Side-chain replacements in a nanobody directed at a RelE/ParE family toxin

The surface covered by the nanobody lay in the N-terminal part of its target, a bacterial RelE/ParE family toxin from a type II toxin-antitoxin system. It comprised a β-strand, the loop leading into it and neighbouring helices, and it offered both hydrophobic and polar side chains. All structures and effects on binding described here were inferred by computation, and none was observed experimentally.

Target sequence: MLSETFEVQFTDEAIANYDRLDADMKRRVNTALNTLVNNPLFGPNITKLHGRYAGLYRYRVGRYRIIYRIDKQHRKCIIRGIRTRGKAYAP

Starting nanobody sequence: QVQLQESGGGLVQAGGSLRLSCATSTHSRSPFMMAWFRQAPGKEREFVAVLNVLTGSTDYANSVKNRFTISRDNAKNTVYLQMNSLKPEDTAVYYCAASRRLSKNVANEELYNWGQGTQVTVSS

Predicted complex (target, then binder):
């Protein structure tokens, strides 16, 4: 059963990505992060990735993408990166 | 790695006020959540208040709503707990807590790194 919420965690790289955002983008990303706490699986800005990126998800925030994976067993959403569209899927 | 140092505890009469402070010291990124918990003698530690550092939103245990206020100095990594209308049942060791995780399950102690605690004693 999907419980109410997920715990959102960041990799060190994702924290560094977040810290470099300007204030306006931080506010927009903060809204997205709260959405991911409630439901990281489905939503208008959420896309499940396939192919060589299988197991990852992206959340679109303007020109940026939040790239994350979901640990369903422990109800965790692990943010892997917050990068511009062209750089989102780099290592 | 995050170190937390509480201050501001002491003895106060019922109906009085105290302000607790929690200074953070770290060489890395700021936490996403800051919280206060408390532990009275012979009881389990309980959630008191939390601040989401990213959004500024707050939440409180029912027992302290409208009497306690958590806040943060934007220029410093310092979090406060303003405690008004204190009661003898507020007597406890108060702990500052910090997390780099974001969760609605804010009372889950596994989320946090902990300070050493500061004693608050409310006399009748």
């Amino acid at each position: 059963m999907l419980s109410e919420t997920f715990e959102v965690q960041f990799t060190d790289e994702a924290i560094a990505n977040y810290d470099r955002l300007d204030a306006d983008m931080k506010r927009r990303v903060n809204t997205a992060l709260n959405t991911l706490v409630n439901n990281p699986l489905f939503g208008p800005n959420i896309t499940k990735l396939h192919g060589r990126y299988a197991g990852l998800y992206r959340y679109r925030v303007g020109r940026y993408r939040i790239i994350y994976r979901i640990d369903k067993q422990h109800r965790k959403c692990i943010i892997r990166g917050i990068r511009t569209r062209g750089k989102a899927y780099a290592p | 790695q995050v170190q937390l140092q509480e201050s501001g505890g002491g003895l106060v009469q019922a109906g009085g006020s105290l302000r607790l402070s929690c200074a953070t010291s770290t060489h890395s990124r700021s936490p996403f959540m800051m919280a206060w918990f408390r532990q009275a003698p012979g009881k389990e530690r309980e959630f008191v208040a939390v601040l989401n550092v990213l959004t500024g939103s707050t939440d409180y245990a029912n027992s302290v709503k409208n009497r306690f206020t958590i806040s943060r100095d934007n220029a410093k990594n310092t979090v406060y707990l303003q405690m008004n209308s204190l009661k003898p049942e507020d007597t406890a060791v108060y702990y500052c807590a910090a997390s780099r995780r974001l969760s609605k399950n804010v009372a889950n102690e596994e989320l946090y790194n902990w300070g050493q605690g500061t004693q608050v004693t409310v006399s009748s």

Residues were numbered sequentially along each chain, without an antibody numbering scheme. In the starting model, the nanobody's CDR3 ran along the target strand, with Arg101 forming a salt bridge to target Glu7 and Leu102 making a main-chain hydrogen bond with target Val8. In CDR1, Phe32 rested against target Phe10, while Leu54 of CDR2 met target Asn30. Every replacement below was made in the nanobody, and each mutant was compared with the parent, meaning the best design up to that point.

1. The mutant p.Phe32Val was expected to be a much weaker binder than the parent. The aromatic ring at this CDR1 position had lain against target Phe10. Valine kept the hydrophobic character but had a shorter reach, which may have left too little contact in this setting. The mutant could not be placed reliably on the target, and the parent was retained.

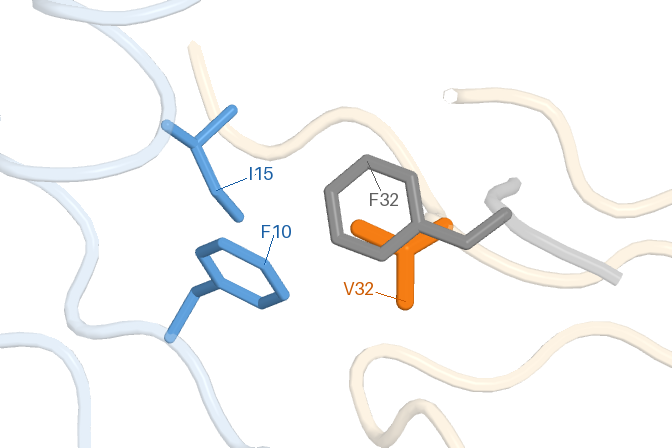
The p.Phe32Val replacement near target Phe10 and Ile15, with the old side chain in gray, the new one in orange and target residues in blue. The close-ups each come from a single predicted structure, whose polar contacts are dashed; the description keeps to bonds found in a majority of the models.

2. At the same position, p.Phe32Arg was predicted to be very harmful. It put a long, charged side chain where a ring had met target Phe10, plausibly a poor match for a nonpolar surface. No dependable binding geometry emerged to test that reading, and the mutant was discarded.

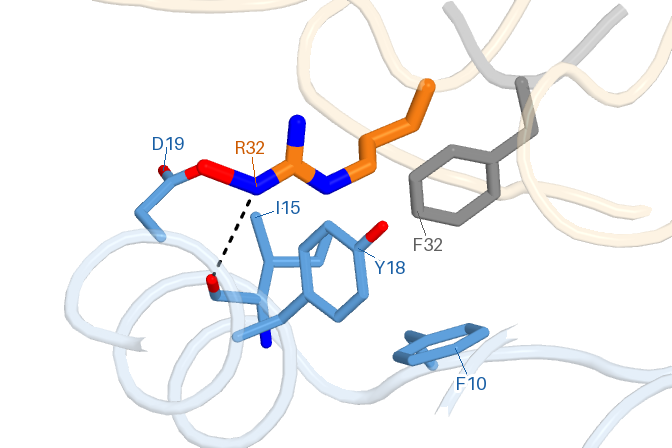
Position 32 with p.Phe32Arg, shown beside target Phe10, Ile15, Tyr18 and Asp19.

3. Combining p.Arg101Ser and p.Lys104Ala in CDR3 gave a mutant that was expected to be a much stronger binder. Arg101 had paired with target Glu7 but also lay close to the like charge of target Lys76. Serine removed that proximity and exchanged the salt bridge for a hydrogen bond to Glu7. Ala104 still touched target Thr5 but gave up the lysine's contact with target Val37 and its hydrogen bond to target Asn38. Nanobody Arg100 and Leu102 also lost contact with target Ile15 and Val37, respectively. Relief of repulsion or crowding may have outweighed these losses, although the gain could not be assigned to either replacement alone. This mutant became the parent.

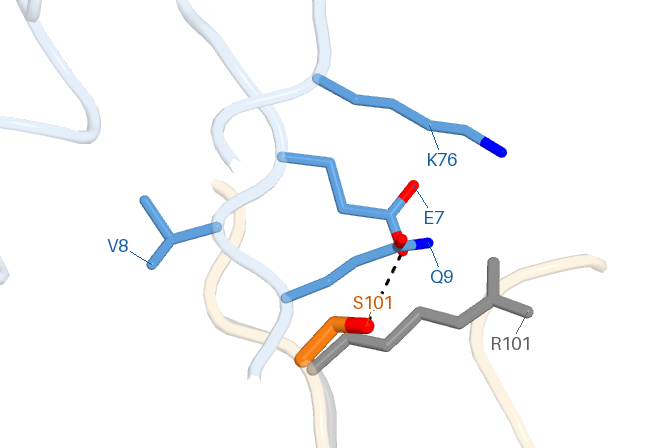
The p.Arg101Ser replacement among target Glu7, Val8, Gln9 and Lys76.

4. The CDR2 replacement p.Thr55Asp was predicted to be helpful. Threonine had only grazed target Asn30 and Asn34, whereas aspartate formed a hydrogen bond with Asn34. A carboxylate is a good acceptor for an asparagine amide, which probably accounted for the improvement. Asp55 was carried forward in the new parent.

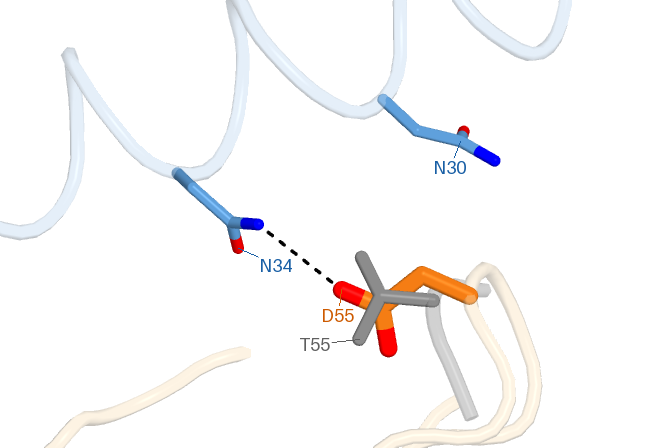
The p.Thr55Asp replacement next to target Asn30 and Asn34.

5. With p.Phe32Tyr and p.Ala104Tyr together, the nanobody was expected to be a far weaker binder. In the parent, Phe32 touched target Phe10 and Ile15, and Ala104 touched target Thr5. One replacement brought a hydroxyl to a hydrophobic patch, and the other substituted a large ring for a methyl group. Either might have disturbed the fit, but the modelled complex was too uncertain to show how. Neither was kept.

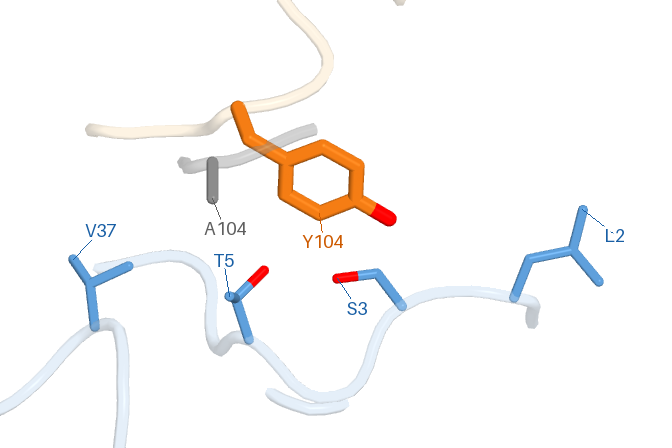
The p.Ala104Tyr replacement with target Leu2, Ser3, Thr5 and Val37.

6. The CDR2 pair p.Leu54Phe and p.Asp55Tyr was predicted to be strongly harmful. Phe54 touched target Tyr18 and Asn30, as leucine had, but the hydrogen bond from its backbone to Asn30 disappeared. Tyr55 lay against target Asn30 and Thr31 and lacked the aspartate's bond to target Asn34. The added aromatic bulk apparently did not compensate for the lost polar interactions, and the parent stood.

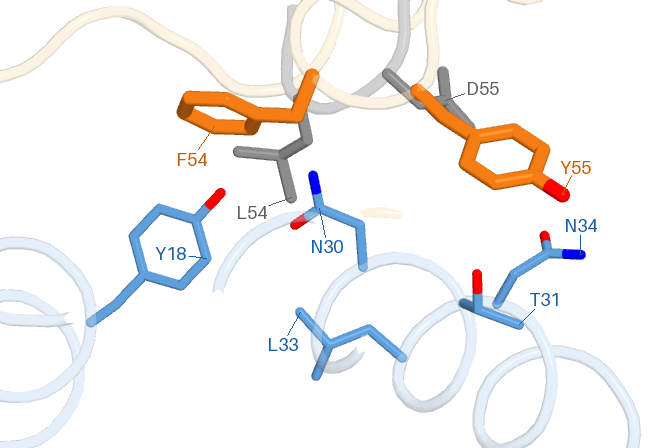
The p.Leu54Phe and p.Asp55Tyr replacements facing target Tyr18, Asn30, Thr31, Leu33 and Asn34.

7. Introducing p.Leu111Val into CDR3 produced what was expected to be a much weaker binder. Leucine had rested against target Glu7, which the shorter valine scarcely reached. Nanobody Leu102 regained contact with target Val37, but this did not rescue the mutant. The result suggested that the reach of leucine mattered, perhaps because it covered the nonpolar stem of the glutamate. Leu111 was retained.

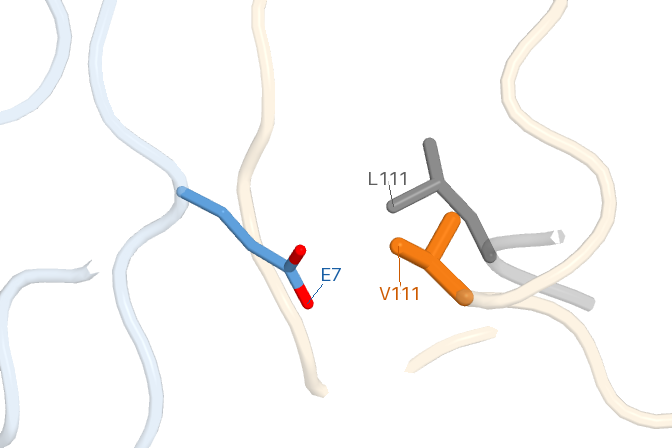
The p.Leu111Val replacement beside target Glu7.

8. The replacement p.Phe32Val, now made in a parent carrying Asp55, Ser101 and Ala104, was predicted to be helpful. Valine kept the contact with target Phe10 and relinquished that with target Ile15. Elsewhere in the nanobody, Leu54 reached target Phe10, Arg100 formed a main-chain hydrogen bond with that same residue, and Ser101 came against target Gln9. In exchange, nanobody Arg29 lost its contact with target Ile15 and its salt bridge to target Asp19, and Asp55 lost its bond to target Asn34. The smaller side chain seemed to let the nanobody settle more closely along the strand. Since the same replacement had been predicted to be very harmful in mutant 1, its value evidently depended on the intervening changes. This mutant became the parent.

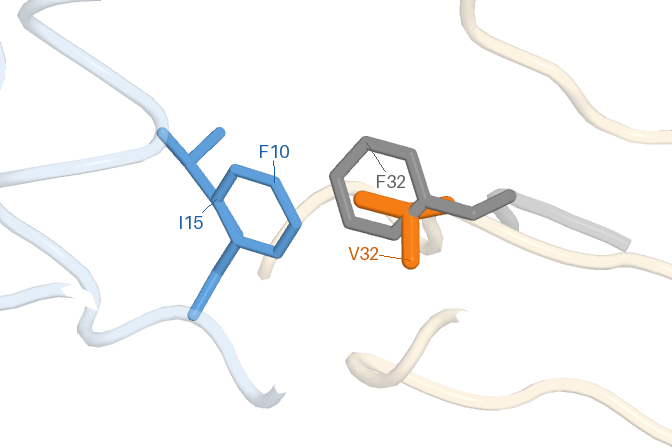
The p.Phe32Val replacement in mutant 8, with target Phe10 and Ile15.

9. In CDR1, p.Ser30Phe was predicted to be severely harmful. Serine had made only glancing contact with target Ile15. Although a ring might in principle have extended that contact, the mutant had no well-defined position on the target. Lack of room or a disturbed loop were possible causes, and Ser30 was kept.

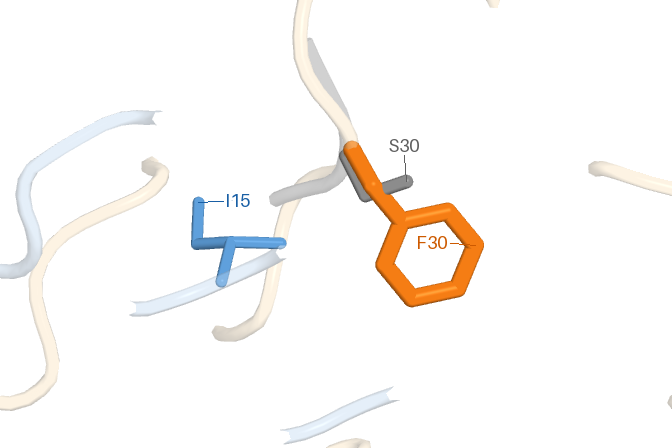
The p.Ser30Phe mutant superimposed on the parent's pose, near target Ile15.

10. A mutant carrying p.Leu102Pro and p.Leu111Val was expected to be a far weaker binder. Leu102 had bonded to the main chain of target Val8 and touched target Phe10 and Leu33, while Leu111 lay against target Glu7. Proline lacks an amide hydrogen and constrains the backbone, so it was probably ill suited to pairing with a strand. However, no reliable complex was obtained, and p.Leu111Val alone had been unfavourable in an earlier parent, so the proline's share was unknown. Both were rejected.

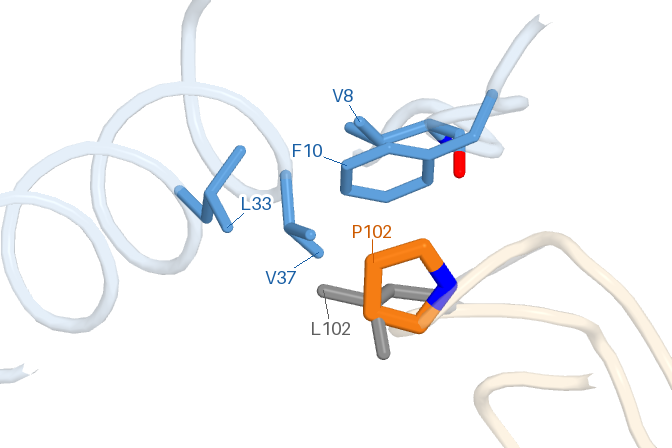
The mutant containing p.Leu102Pro overlaid on the parent's pose, with target Val8, Phe10, Leu33 and Val37.

11. Together, p.Ser101Ile and p.Ser103Gln were predicted to be highly harmful. Ser101 had hydrogen-bonded to target Glu7 and lain against target Gln9, whereas Ser103 only brushed target Phe6 and Glu7. Isoleucine removed the bonding hydroxyl, and both replacements added bulk beside the strand. Crowding was a reasonable guess, since the mutant could not be positioned with any certainty. The parent was unchanged.

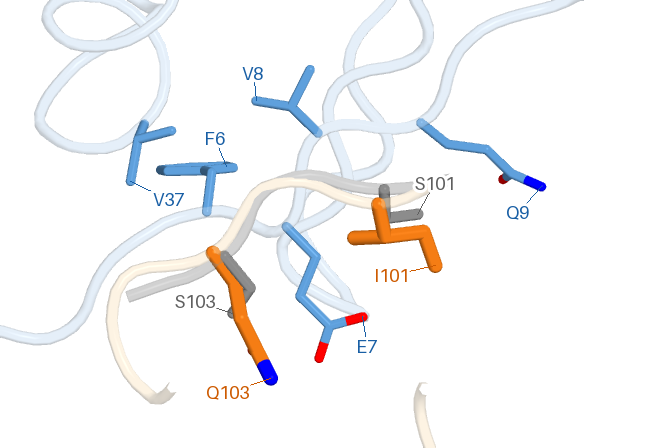
The p.Ser101Ile and p.Ser103Gln replacements with target Phe6, Glu7, Val8, Gln9 and Val37.

12. The mutant with p.Arg29Tyr and p.Leu111Lys was expected to be a weaker binder. Arg29 in CDR1 had been in marginal contact with target Asp12, and tyrosine found no consistent partner. Lys111 hardly touched target Glu7 and formed no salt bridge, despite its complementary charge. As with valine, loss of the leucine's close fit may have contributed, but the two replacements were not separated. Neither was adopted.

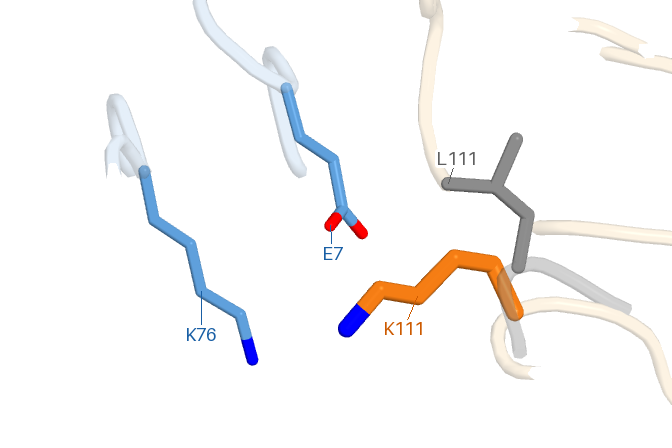
The p.Leu111Lys replacement near target Glu7 and Lys76.

13. Pairing p.Arg29Leu with p.Ser101Gly was predicted to be very harmful. Leu29 gained a hydrophobic contact with target Ile15. Gly101, however, lost the hydrogen bond to target Glu7 and only skimmed the strand, and the main-chain bond between nanobody Arg100 and target Phe10 disappeared. Glycine may have loosened CDR3, although an effect of Leu29 could not be excluded. The parent was retained.

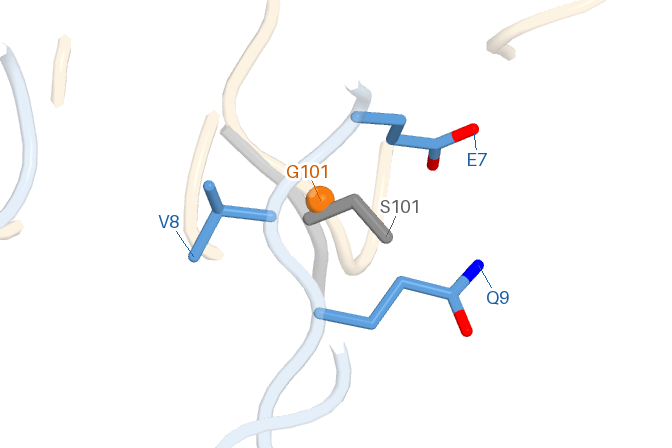
The p.Ser101Gly replacement opposite target Glu7, Val8 and Gln9.

14. The combination of p.Ser30Asn and p.Leu54Asp was expected to give a much weaker binder. Nanobody Ser30 had lain at the fringe of target Ile15, while Leu54 sat against target Phe10 and Tyr18 and bonded through its backbone to target Asn30. Placing a carboxylate against those rings would probably have carried a desolvation cost. With two changes and no trustworthy model of the complex, this remained an inference. The mutant was set aside.

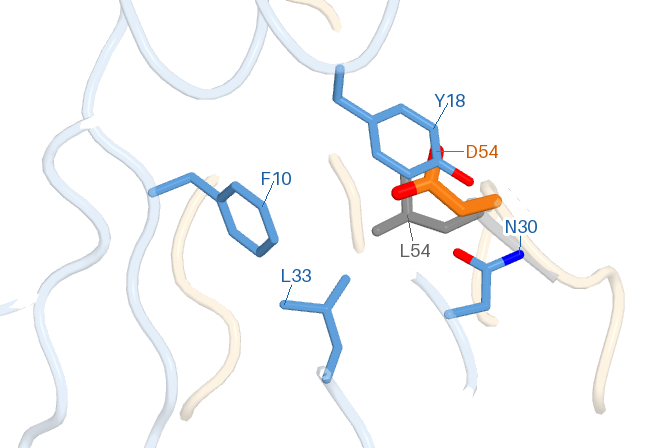
The mutant containing p.Leu54Asp laid onto the parent's pose, with target Phe10, Tyr18, Asn30 and Leu33.

15. The replacements p.Ser30Thr and p.Ser101Thr were jointly predicted to be strongly harmful. Thr30 made only faint contact with target Ile15 and Asp19. Thr101 still lay against target Glu7 and Gln9 but no longer hydrogen-bonded to Glu7, perhaps because its methyl group reoriented the hydroxyl. Nanobody Arg100 gained a bond to the backbone of target Thr11 and a contact with target Asp12, which did not offset the overall loss. Both serines were kept.

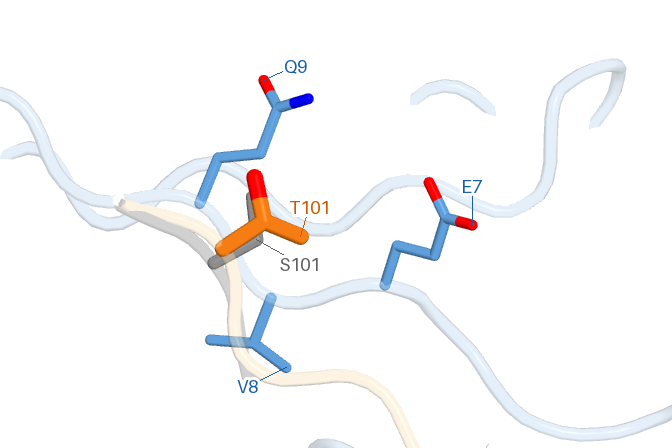
The p.Ser101Thr replacement alongside target Glu7, Val8 and Gln9.

16. A nanobody bearing p.Arg29Tyr and p.Ser101Glu was expected to be a far weaker binder. Tyrosine removed a charge near target Asp12, and glutamate put a negative charge where serine had bonded to target Glu7. Repulsion and excess length at position 101 were plausible causes, but no credible bound arrangement was found and neither replacement was isolated. The parent stood.

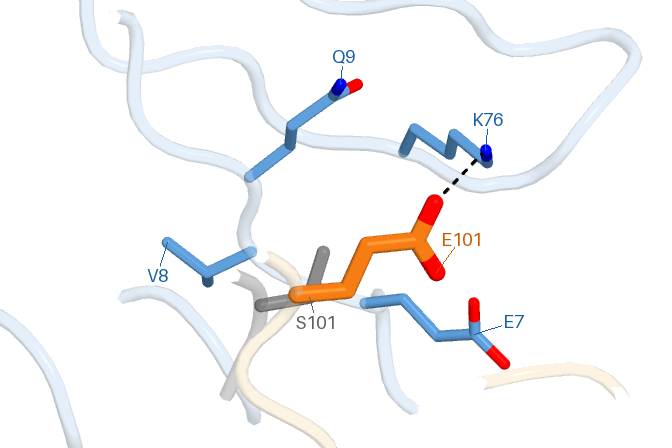
The p.Ser101Glu replacement with target Glu7, Val8, Gln9 and Lys76.

17. On its own, p.Ser101Arg, which restored the starting residue, was predicted to be very harmful. Arginine had formed a salt bridge with target Glu7 in the starting design, yet here the mutant could not be placed reliably. Its length, or its charge near target Lys76, may have been incompatible with the parent's closer fit along the strand. This result isolated a preference for serine over arginine in this parent, and Ser101 remained.

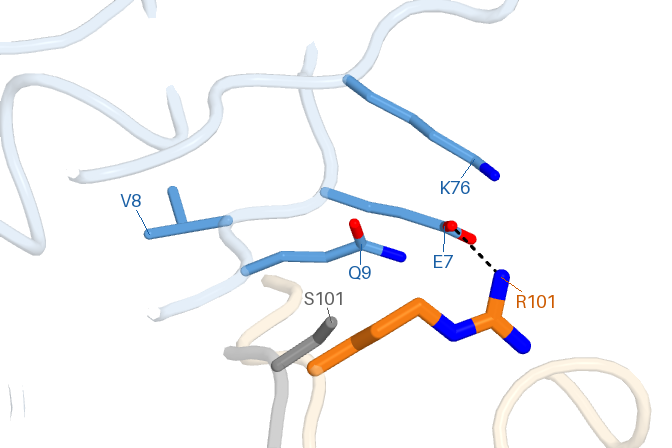
The p.Ser101Arg replacement among target Glu7, Val8, Gln9 and Lys76.

18. The mutant p.Leu102Val was expected to be a weaker binder. Valine preserved the main-chain hydrogen bond with target Val8 and rested against that residue, but it lost the leucine's contacts with target Phe10 and Leu33. Strand pairing thus survived, and the decline probably reflected the shorter reach into the hydrophobic patch. Leu102 was retained.

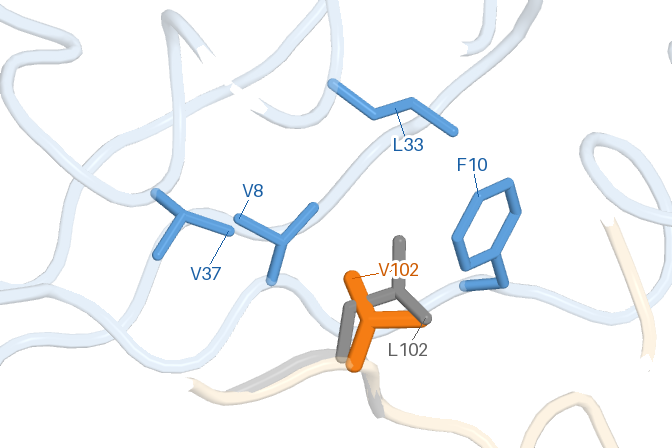
The p.Leu102Val replacement with target Val8, Phe10, Leu33 and Val37.

The best design overall was mutant 8, which carried p.Phe32Val, p.Thr55Asp, p.Arg101Ser and p.Lys104Ala. It was expected to be a much stronger binder than the starting nanobody, and its interface was modelled with confidence.

Final nanobody sequence: QVQLQESGGGLVQAGGSLRLSCATSTHSRSPVMMAWFRQAPGKEREFVAVLNVLDGSTDYANSVKNRFTISRDNAKNTVYLQMNSLKPEDTAVYYCAASRSLSANVANEELYNWGQGTQVTVSS

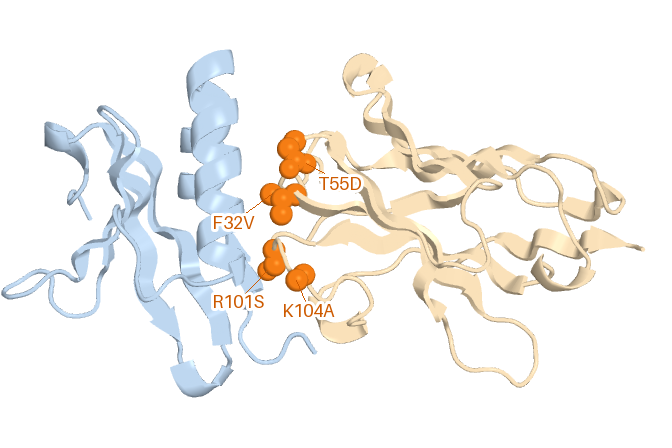
The final complex, with the target in pale blue, the nanobody in pale orange and side chains that differ from the start as orange spheres.

Taken together, the predictions favoured a binder that paired closely with the target strand and covered the adjacent hydrophobic patch. Nanobody Arg100 and Leu102 supplied main-chain bonds to target Phe10 and Val8, and Arg100 also formed a salt bridge with target Asp12 in the final model. Target Glu7 was best met by a small hydrogen-bonding serine at position 101 and a leucine at 111. The patch formed by target Phe10, Tyr18 and Leu33 suited aliphatic side chains: leucine at nanobody positions 54 and 102, and valine at 32 once the other replacements were present. At the edges, the favoured design had a small alanine at 104 against target Thr5 and an aspartate at 55, which ended against target Asn30 without its earlier bond to Asn34.

The predictions argued against shortening nanobody Leu102 or Leu111, placing a ring at position 30 or restoring arginine at 101. They also disfavoured charge against the hydrophobic patch, added aromatic bulk in CDR2, proline in the strand-pairing segment and other substitutes for Ser101, although that evidence came mostly from paired replacements. Position 32 showed that a predicted preference could reverse when the rest of the interface changed.